The binder covers a mostly helical surface of a Pirellulaceae protein annotated as "signal peptide and transmembrane protein". Alanines, larger hydrophobic side chains and a tyrosine lie there among a few charged residues.

Target: MSVTISIAPTSEDTWIIRNAVYRWLVARVADLHADQPDVVEQLTISGYCGGISLDRHLQESPELARRIADALRATIDHIRTHAGPLTDDSDAPWPELQPQVCTALDDLQLLLDRFAVVADP

Starting nanobody, the first working design: QVQLQESGGGLVQPGGSLRLSCAASGFTFSIPMERWYRQAPGEEREFVAFILVDSGTTNYADSVKGRFTISRDNGKNTLYLQMNSLKPEDTAVYFCVALTIEYGNSWGQGTQVTVSS

A model of the two together, with the target as the first chain:
């Protein structure tokens, strides 16, 4: 099962990943952003609903949409700055996924950088 | 609908401990996330802790980190909050909250915790 994050209804504005990698990323957000339980809630439920449309969230709750994107960006930055290889424990179950995870995180970072420009008040 | 029943609240002296329980019952397909919130008189509800059911990831508000532990018994469908080193500022009604796929957040009725100063 795959999960998407989208900033507009086009393929170049949609990031797609296996659910297991998405859930791993959400756990990293939860580790780093206990001060934003509503962000963690939205990201968690989105994994069960096929994904999250940040452009729809921007229309309904702009502040929450920006916080979701910012938490993801900060989490990716933290992973890329503090990673060596992901450990082979319960939080990082697939060593063979680490290169593909790194590529996916870079792709998501680029998407979220574009979203930040659109979402700037 | 899922129904949540908290228990284990009470009166305790500063430095004491309590263990809160939240039993879930009723019909639900999945509960991806569970939380504890608390509310002191005249205050808004304050986040205390969460657990992501799938990964087991937990985290806490800064005010309780190191003193409180959230856990879950999947076999009993019961959420726990172990509260150690209690302080008067921990006095509040404590609520468990279950995120459901079908119905969003379901809240318990709350259990009173009083830490005498």
């Amino acid at each position: 099962m795959s999960v998407t994050i989208s900033i507009a209804p086009t393929s170049e504005d949609t990031w797609i990943i296996r659910n297991a990698v998405y859930r791993w990323l959400v756990a990293r957000v939860a580790d780093l952003h206990a001060d934003q339980p509503d962000v963690v809630e939205q990201l968690t439920i989105s994994g069960y609903c096929g994904g999250i449309s940040l452009d729809r969230h921007l229309q309904e709750s702009p502040e929450l949409a920006r916080r979701i994107a910012d938490a993801l960006r900060a989490t990716i930055d933290h992973i890329r700055t503090h990673a060596g290889p992901l450990t082979d424990d319960s939080d990082a179950p697939w060593p063979e996924l680490q290169p593909q995870v790194c590529t996916a995180l870079d792709d998501l970072q680029l998407l979220l950088d574009r979203f930040a420009v659109v979402a700037d008040p | 609908q899922v129904q949540l029943q908290e228990s284990g609240g009470g009166l305790v002296q500063p430095g004491g401990s309590l263990r809160l329980s939240c039993a879930a019952s009723g019909f639900t397909f999945s509960i991806p996330m569970e939380r504890w919130y608390r509310q002191a008189p005249g205050e808004e509800r304050e986040f205390v802790a969460f657990i992501l059911v799938d990964s087991g990831t937990t985290n806490y508000a800064d005010s309780v980190k190191g003193r409180f532990t959230i856990s879950r018994d999947n076999g009993k469908n019961t959420l726990y909050l172990q509260m150690n080193s209690l302080k008067p500022e921990d006095t509040a009604v404590y609520f468990c909250v279950a995120l459901t796929i079908e119905y969003g957040n379901s809240w318990g009725q709350g259990t009173q915790v009083t830490v005498s100063s």

All structures and outcomes here come from a prediction model, not from measurement, and real binding may differ. Numbering is sequential along each chain and follows no antibody scheme.

## Candidate 1: S55H

The binder with S55H is a much weaker predicted hit than the working design. S55 in CDR2 only grazes target A27, and with histidine the model cannot place the binder reliably. An imidazole ring may be too bulky for this edge.

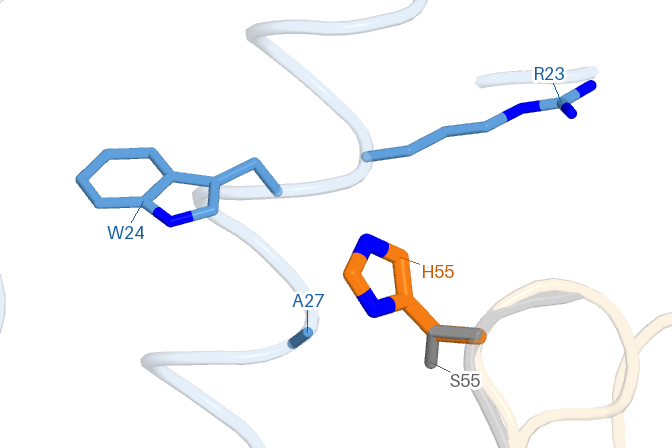
S55H near target R23, W24 and A27, with the old side chain gray, the new one orange and target residues blue. Here and below, any dashes link polar atoms that lie close in one sampled model; some don't hold up in repeat predictions, and the text doesn't count them.

## Candidate 2: T57F

By the model's reckoning, the T57F variant is a far weaker binder than the working design. T57 in CDR2 lightly brushes target A27, A30 and D31. Phenylalanine could in principle cover the alanines, but no dependable pose emerges, perhaps because the ring lacks room.

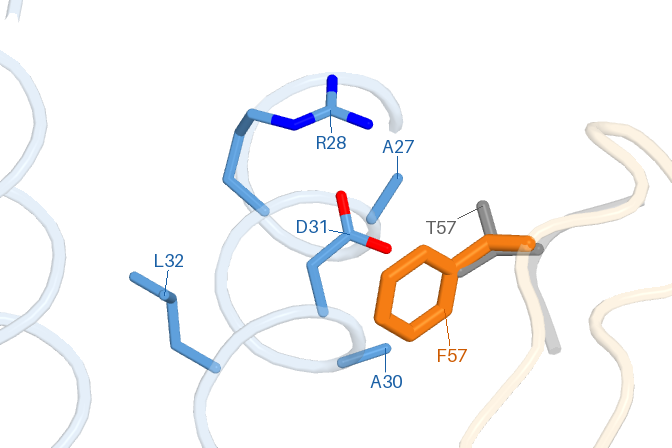
T57F overlaid on the earlier pose, near target A27, A30 and D31.

## Candidate 3: R35D and L99W

With R35D and L99W, the binder is predicted to rank far below the working design. R35 in CDR1 forms a salt bridge with target E41, while L99 in CDR3 rests against target E41 and I45. The variant's placement is uncertain. Aspartate may repel the glutamate and tryptophan may crowd the helix, but their effects cannot be separated.

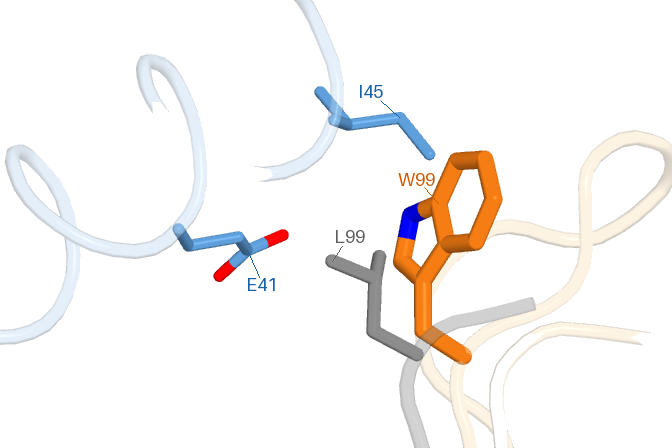
L99W overlaid on the earlier pose, beside target E41 and I45.

## Candidate 4: M33L and L99F

With the working design as the baseline, M33L plus L99F sharply lowers predicted affinity. M33 in CDR1 lies against target V40 and E41, and binder L99 also meets that glutamate. Both replacements are hydrophobic, yet the variant has no convincing pose, which suggests that shape matters at one or both positions.

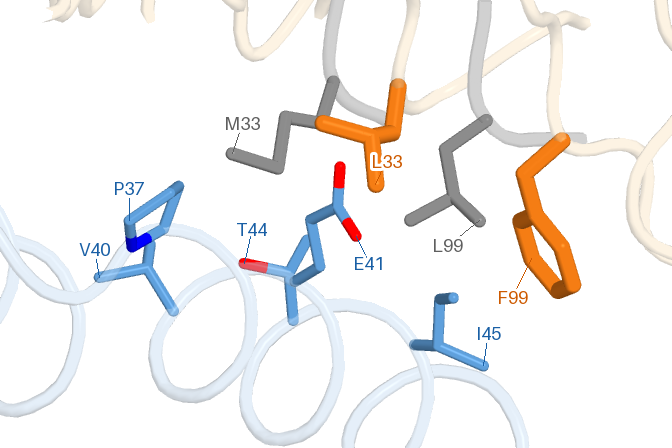
M33L and L99F near target V40, E41, T44 and I45.

## Candidate 5: P32L and L52F

The binder with P32L and L52F is a far weaker computed hit than the working design. P32 in CDR1 contacts target Y48, and L52 in CDR2 covers target A30. The new contacts are unresolved. Losing proline may loosen CDR1, or phenylalanine may overfill the space above the alanine.

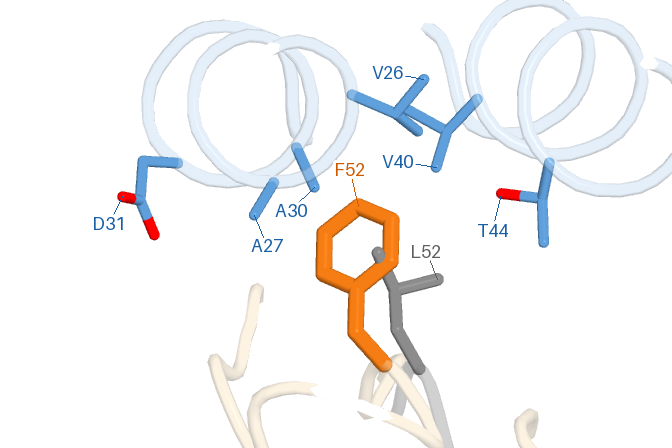
L52F overlaid on the earlier pose, near target V26, A30 and V40.

## Candidate 6: I101V

The model rates the I101V variant a stronger binder than the working design. Valine in CDR3 sits against target I45 and Y48, just as isoleucine does. It keeps the branched hydrophobic shape with one carbon fewer and may fit more easily, though the unchanged contacts do not explain the gain. I101V is carried into the working design.

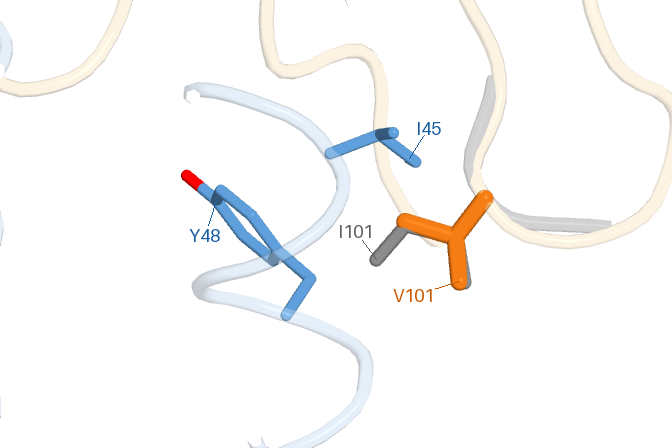
I101V beside target I45 and Y48.

## Candidate 7: N59V

With N59V, the binder is expected to rank well below the working design. N59 in CDR2 hydrogen-bonds to the backbone of target A30 and D31 and leans on target A34. Valine's side chain cannot make those bonds, a plausible reason the model finds no settled arrangement.

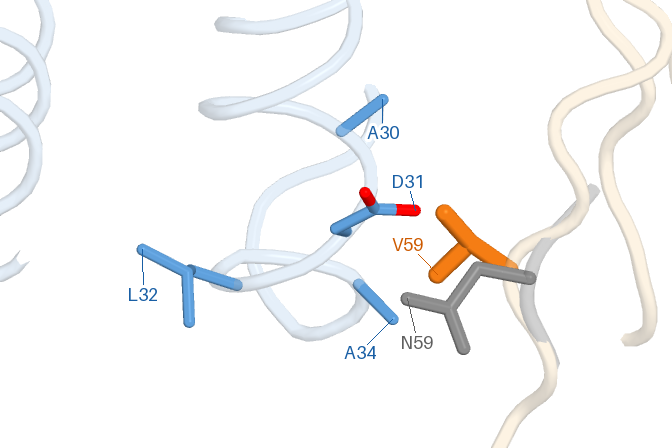
N59V overlaid on the earlier pose, near target A30, D31 and A34.

## Candidate 8: D54S

Relative to the working design, D54S greatly lowers modelled affinity. D54 in CDR2 makes a salt bridge with target R23 and a hydrogen bond to target Y48. Serine is shorter and uncharged, so it probably cannot link the two, and the binder's position becomes doubtful.

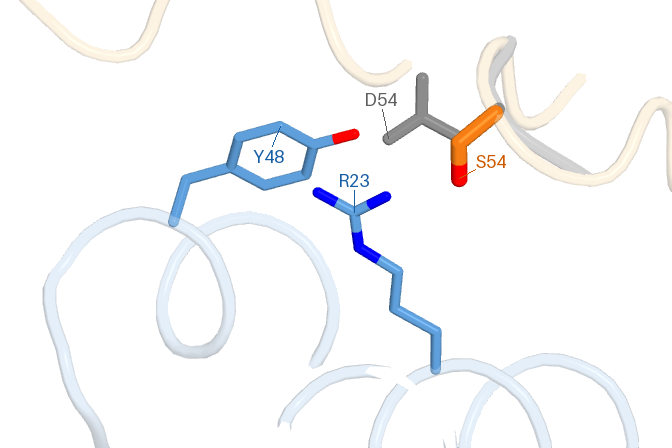
D54S with target R23 and Y48.

## Candidate 9: L99I and T100L

The binder with L99I and T100L is a much weaker predicted hit than the working design. In CDR3, L99 meets target E41 and I45, while T100 only skims that isoleucine. No reliable complex results. Branching nearer the backbone at 99 or added bulk at 100 could disturb the loop's fit.

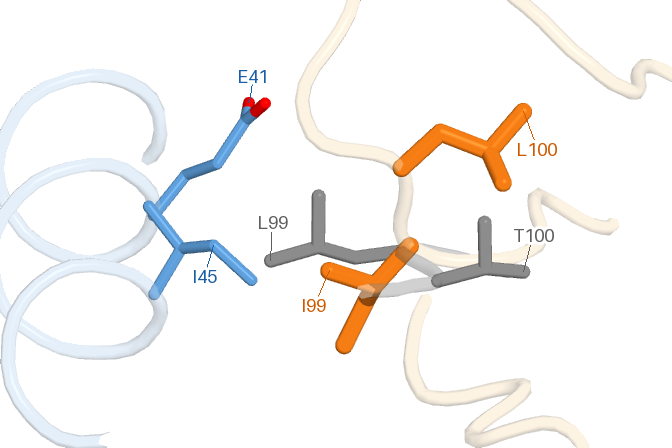
L99I and T100L overlaid on the earlier pose, beside target E41 and I45.

## Candidate 10: S30Y and N59R

By the model's estimate, the variant with S30Y and N59R binds far more weakly than the working design. Binder S30 in CDR1 scarcely reaches target Y48, whereas N59 bonds to the target backbone. Neither replacement can be placed with confidence. Arginine may be too long to reproduce asparagine's bonds, although the tyrosine could also contribute.

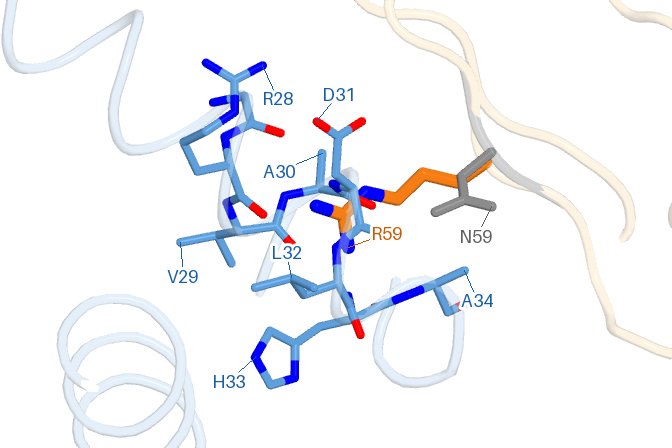
N59R overlaid on the earlier pose, near target A30, D31 and A34.

## Candidate 11: F50N

With F50N, the binder ranks far below the working design in the prediction. F50 in CDR2 spans target A30 and V40, and with asparagine the pose is ill defined. A small polar amide probably cannot replace the ring's cover over this nonpolar patch.

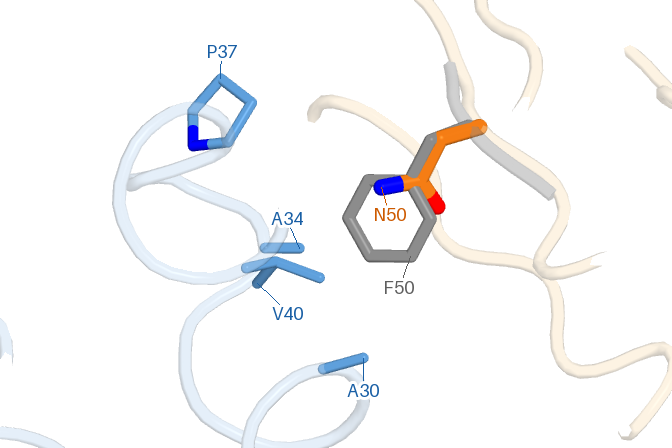
F50N near target A30, A34, P37 and V40.

## Candidate 12: D54G and N105T

Against the working design, D54G with N105T steeply lowers computed affinity. Binder D54 engages target R23 and Y48, and N105 in CDR3 hydrogen-bonds to target E41. The variant gives no trustworthy contacts. Given D54S, losing the aspartate may be enough to explain this, leaving threonine's effect unknown.

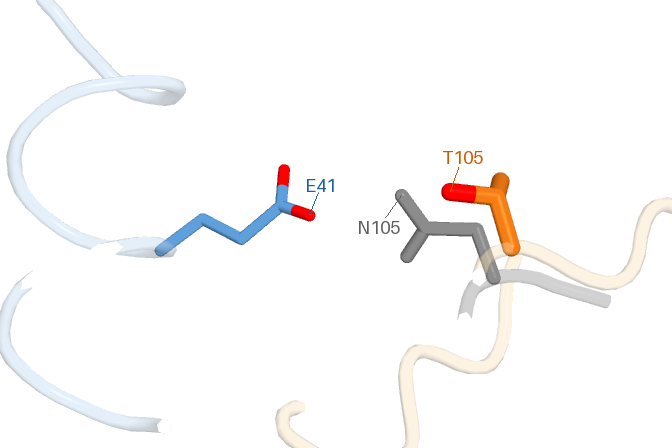
N105T overlaid on the earlier pose, beside target E41.

## Candidate 13: M33P and V101I

The binder with M33P and V101I is a far weaker modelled hit than the working design. M33 contacts target V40 and E41, V101 contacts target I45 and Y48, and the variant has no clear pose. V101I undoes the earlier gain. Proline probably adds to the loss by removing methionine's reach and constraining the backbone.

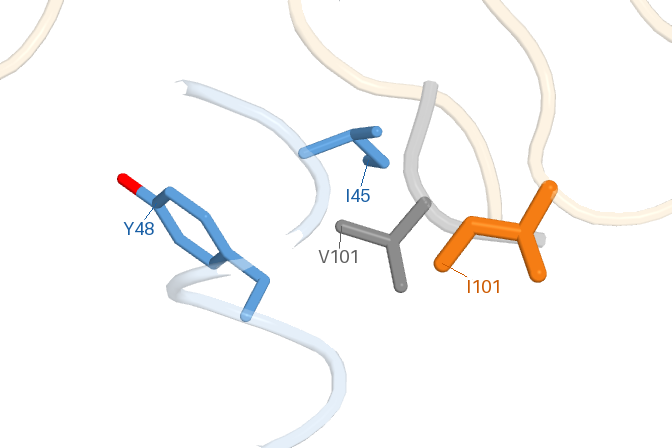
V101I overlaid on the earlier pose, beside target I45 and Y48.

## Candidate 14: F50Q and D54Q

The model judges the variant with F50Q and D54Q a much weaker binder than the working design. CDR2 loses both the ring over target A30 and V40 and the charge facing target R23, and its placement becomes uncertain. Glutamine supplies neither feature, consistent with the single substitutions at these positions.

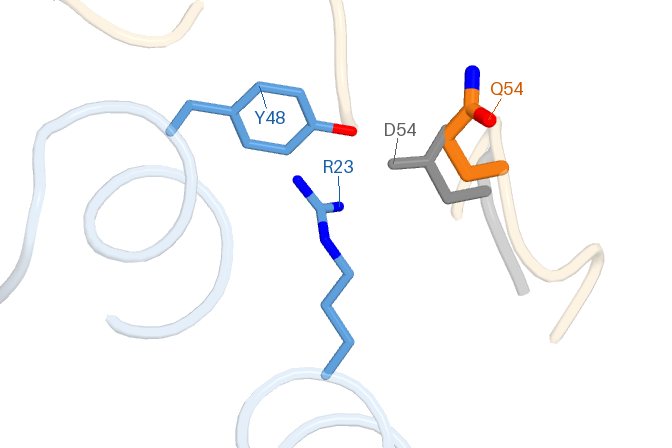
D54Q overlaid on the earlier pose, near target R23 and Y48.

## Candidate 15: S30K and R35K

With S30K and R35K, the binder is predicted to rank above the working design. In CDR1, K30 lies against target Y48, which serine hardly reaches, and K35 keeps the salt bridge with target E41. Lysine's long aliphatic stem suits an aromatic face and may explain the gain, but neither substitution is tested alone. Both join the working design.

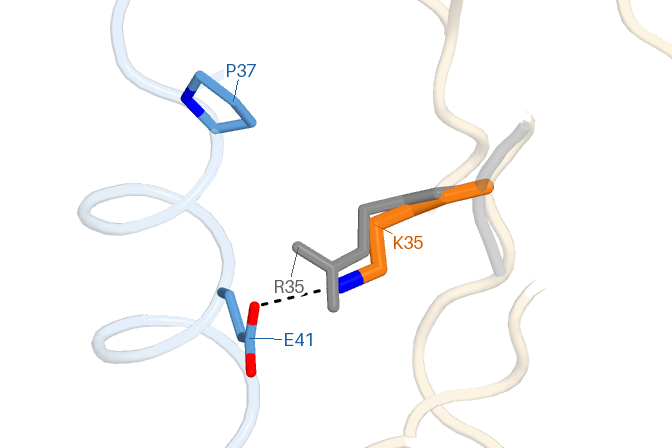
R35K near target P37 and E41.

## Candidate 16: P32M and M33Y

With the working design as the baseline, P32M plus M33Y greatly reduces expected affinity. Binder P32 rests on target Y48, and M33 on target V40 and E41. The model cannot settle on a pose for the variant. Two larger side chains may crowd the helix, or CDR1 may need proline's rigidity.

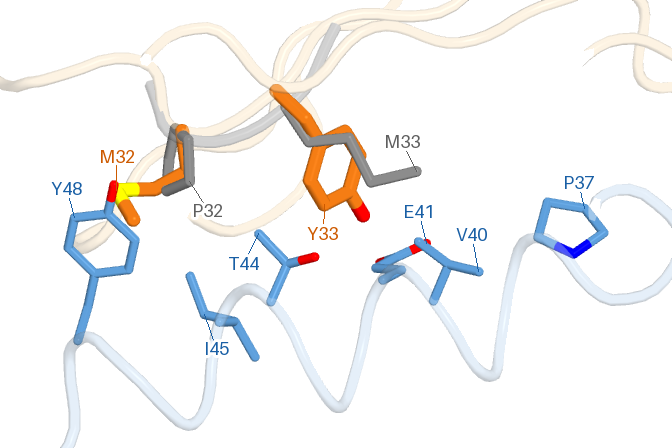
P32M and M33Y overlaid on the earlier pose, near target V40, E41 and Y48.

## Candidate 17: M33D and N59V

The binder with M33D and N59V is a much weaker predicted hit than the working design. Aspartate would put a negative charge where methionine meets target V40 and E41, while valine gives up the bonds to the target backbone. The resulting pose is unreliable. N59V already fares badly alone, so the aspartate's share is unclear.

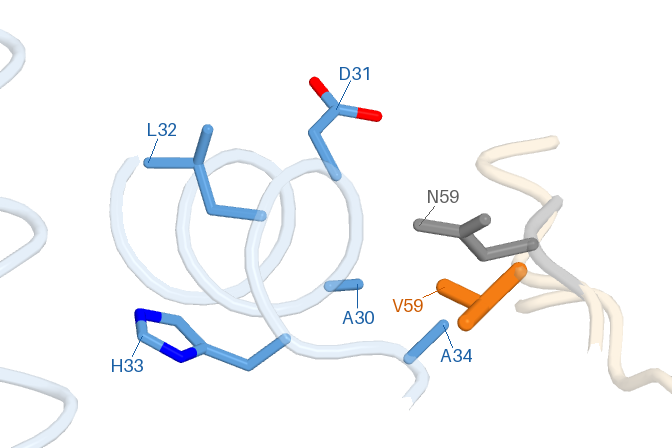
N59V overlaid on the earlier pose, near target A30, D31 and A34.

## The resulting design

The best design overall is candidate 15, which carries S30K, R35K and I101V. It ranks far above the start as a predicted binder, and its interface is modelled with moderate confidence.

Final sequence: QVQLQESGGGLVQPGGSLRLSCAASGFTFKIPMEKWYRQAPGEEREFVAFILVDSGTTNYADSVKGRFTISRDNGKNTLYLQMNSLKPEDTAVYFCVALTVEYGNSWGQGTQVTVSS

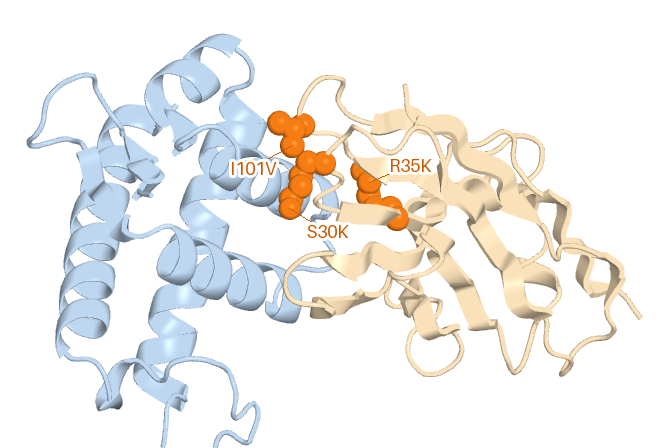
The whole final complex, with the target pale blue, the binder pale orange and the side chains changed by S30K, R35K and I101V as orange spheres.

## What this target wants

The predictions favor closely fitted nonpolar contacts. Binder F50 and L52 cover target A30, F50 and M33 meet target V40, and framework F47 rests on target P37. Binder L99 and V101 cover target I45, with valine preferred to isoleucine at 101, while K30, P32 and V101 surround target Y48.

They also favor specific polar partners. Target E41 takes a positive charge from binder position 35 and a hydrogen bond from N105. Position 59 suits an asparagine that bonds to the target backbone. Position 54 suits aspartate, which in the final model hydrogen-bonds to target Y48 and contacts target R23, though no longer through a salt bridge.

The clearest things to avoid, judging from single substitutions, are bulky rings at binder positions 55 and 57, a small polar residue at 50, and loss of the aspartate at 54 or the amide at 59. Changes to P32, M33, L52 and L99 also accompany large predicted losses, but only in pairs, so their individual requirements are less certain.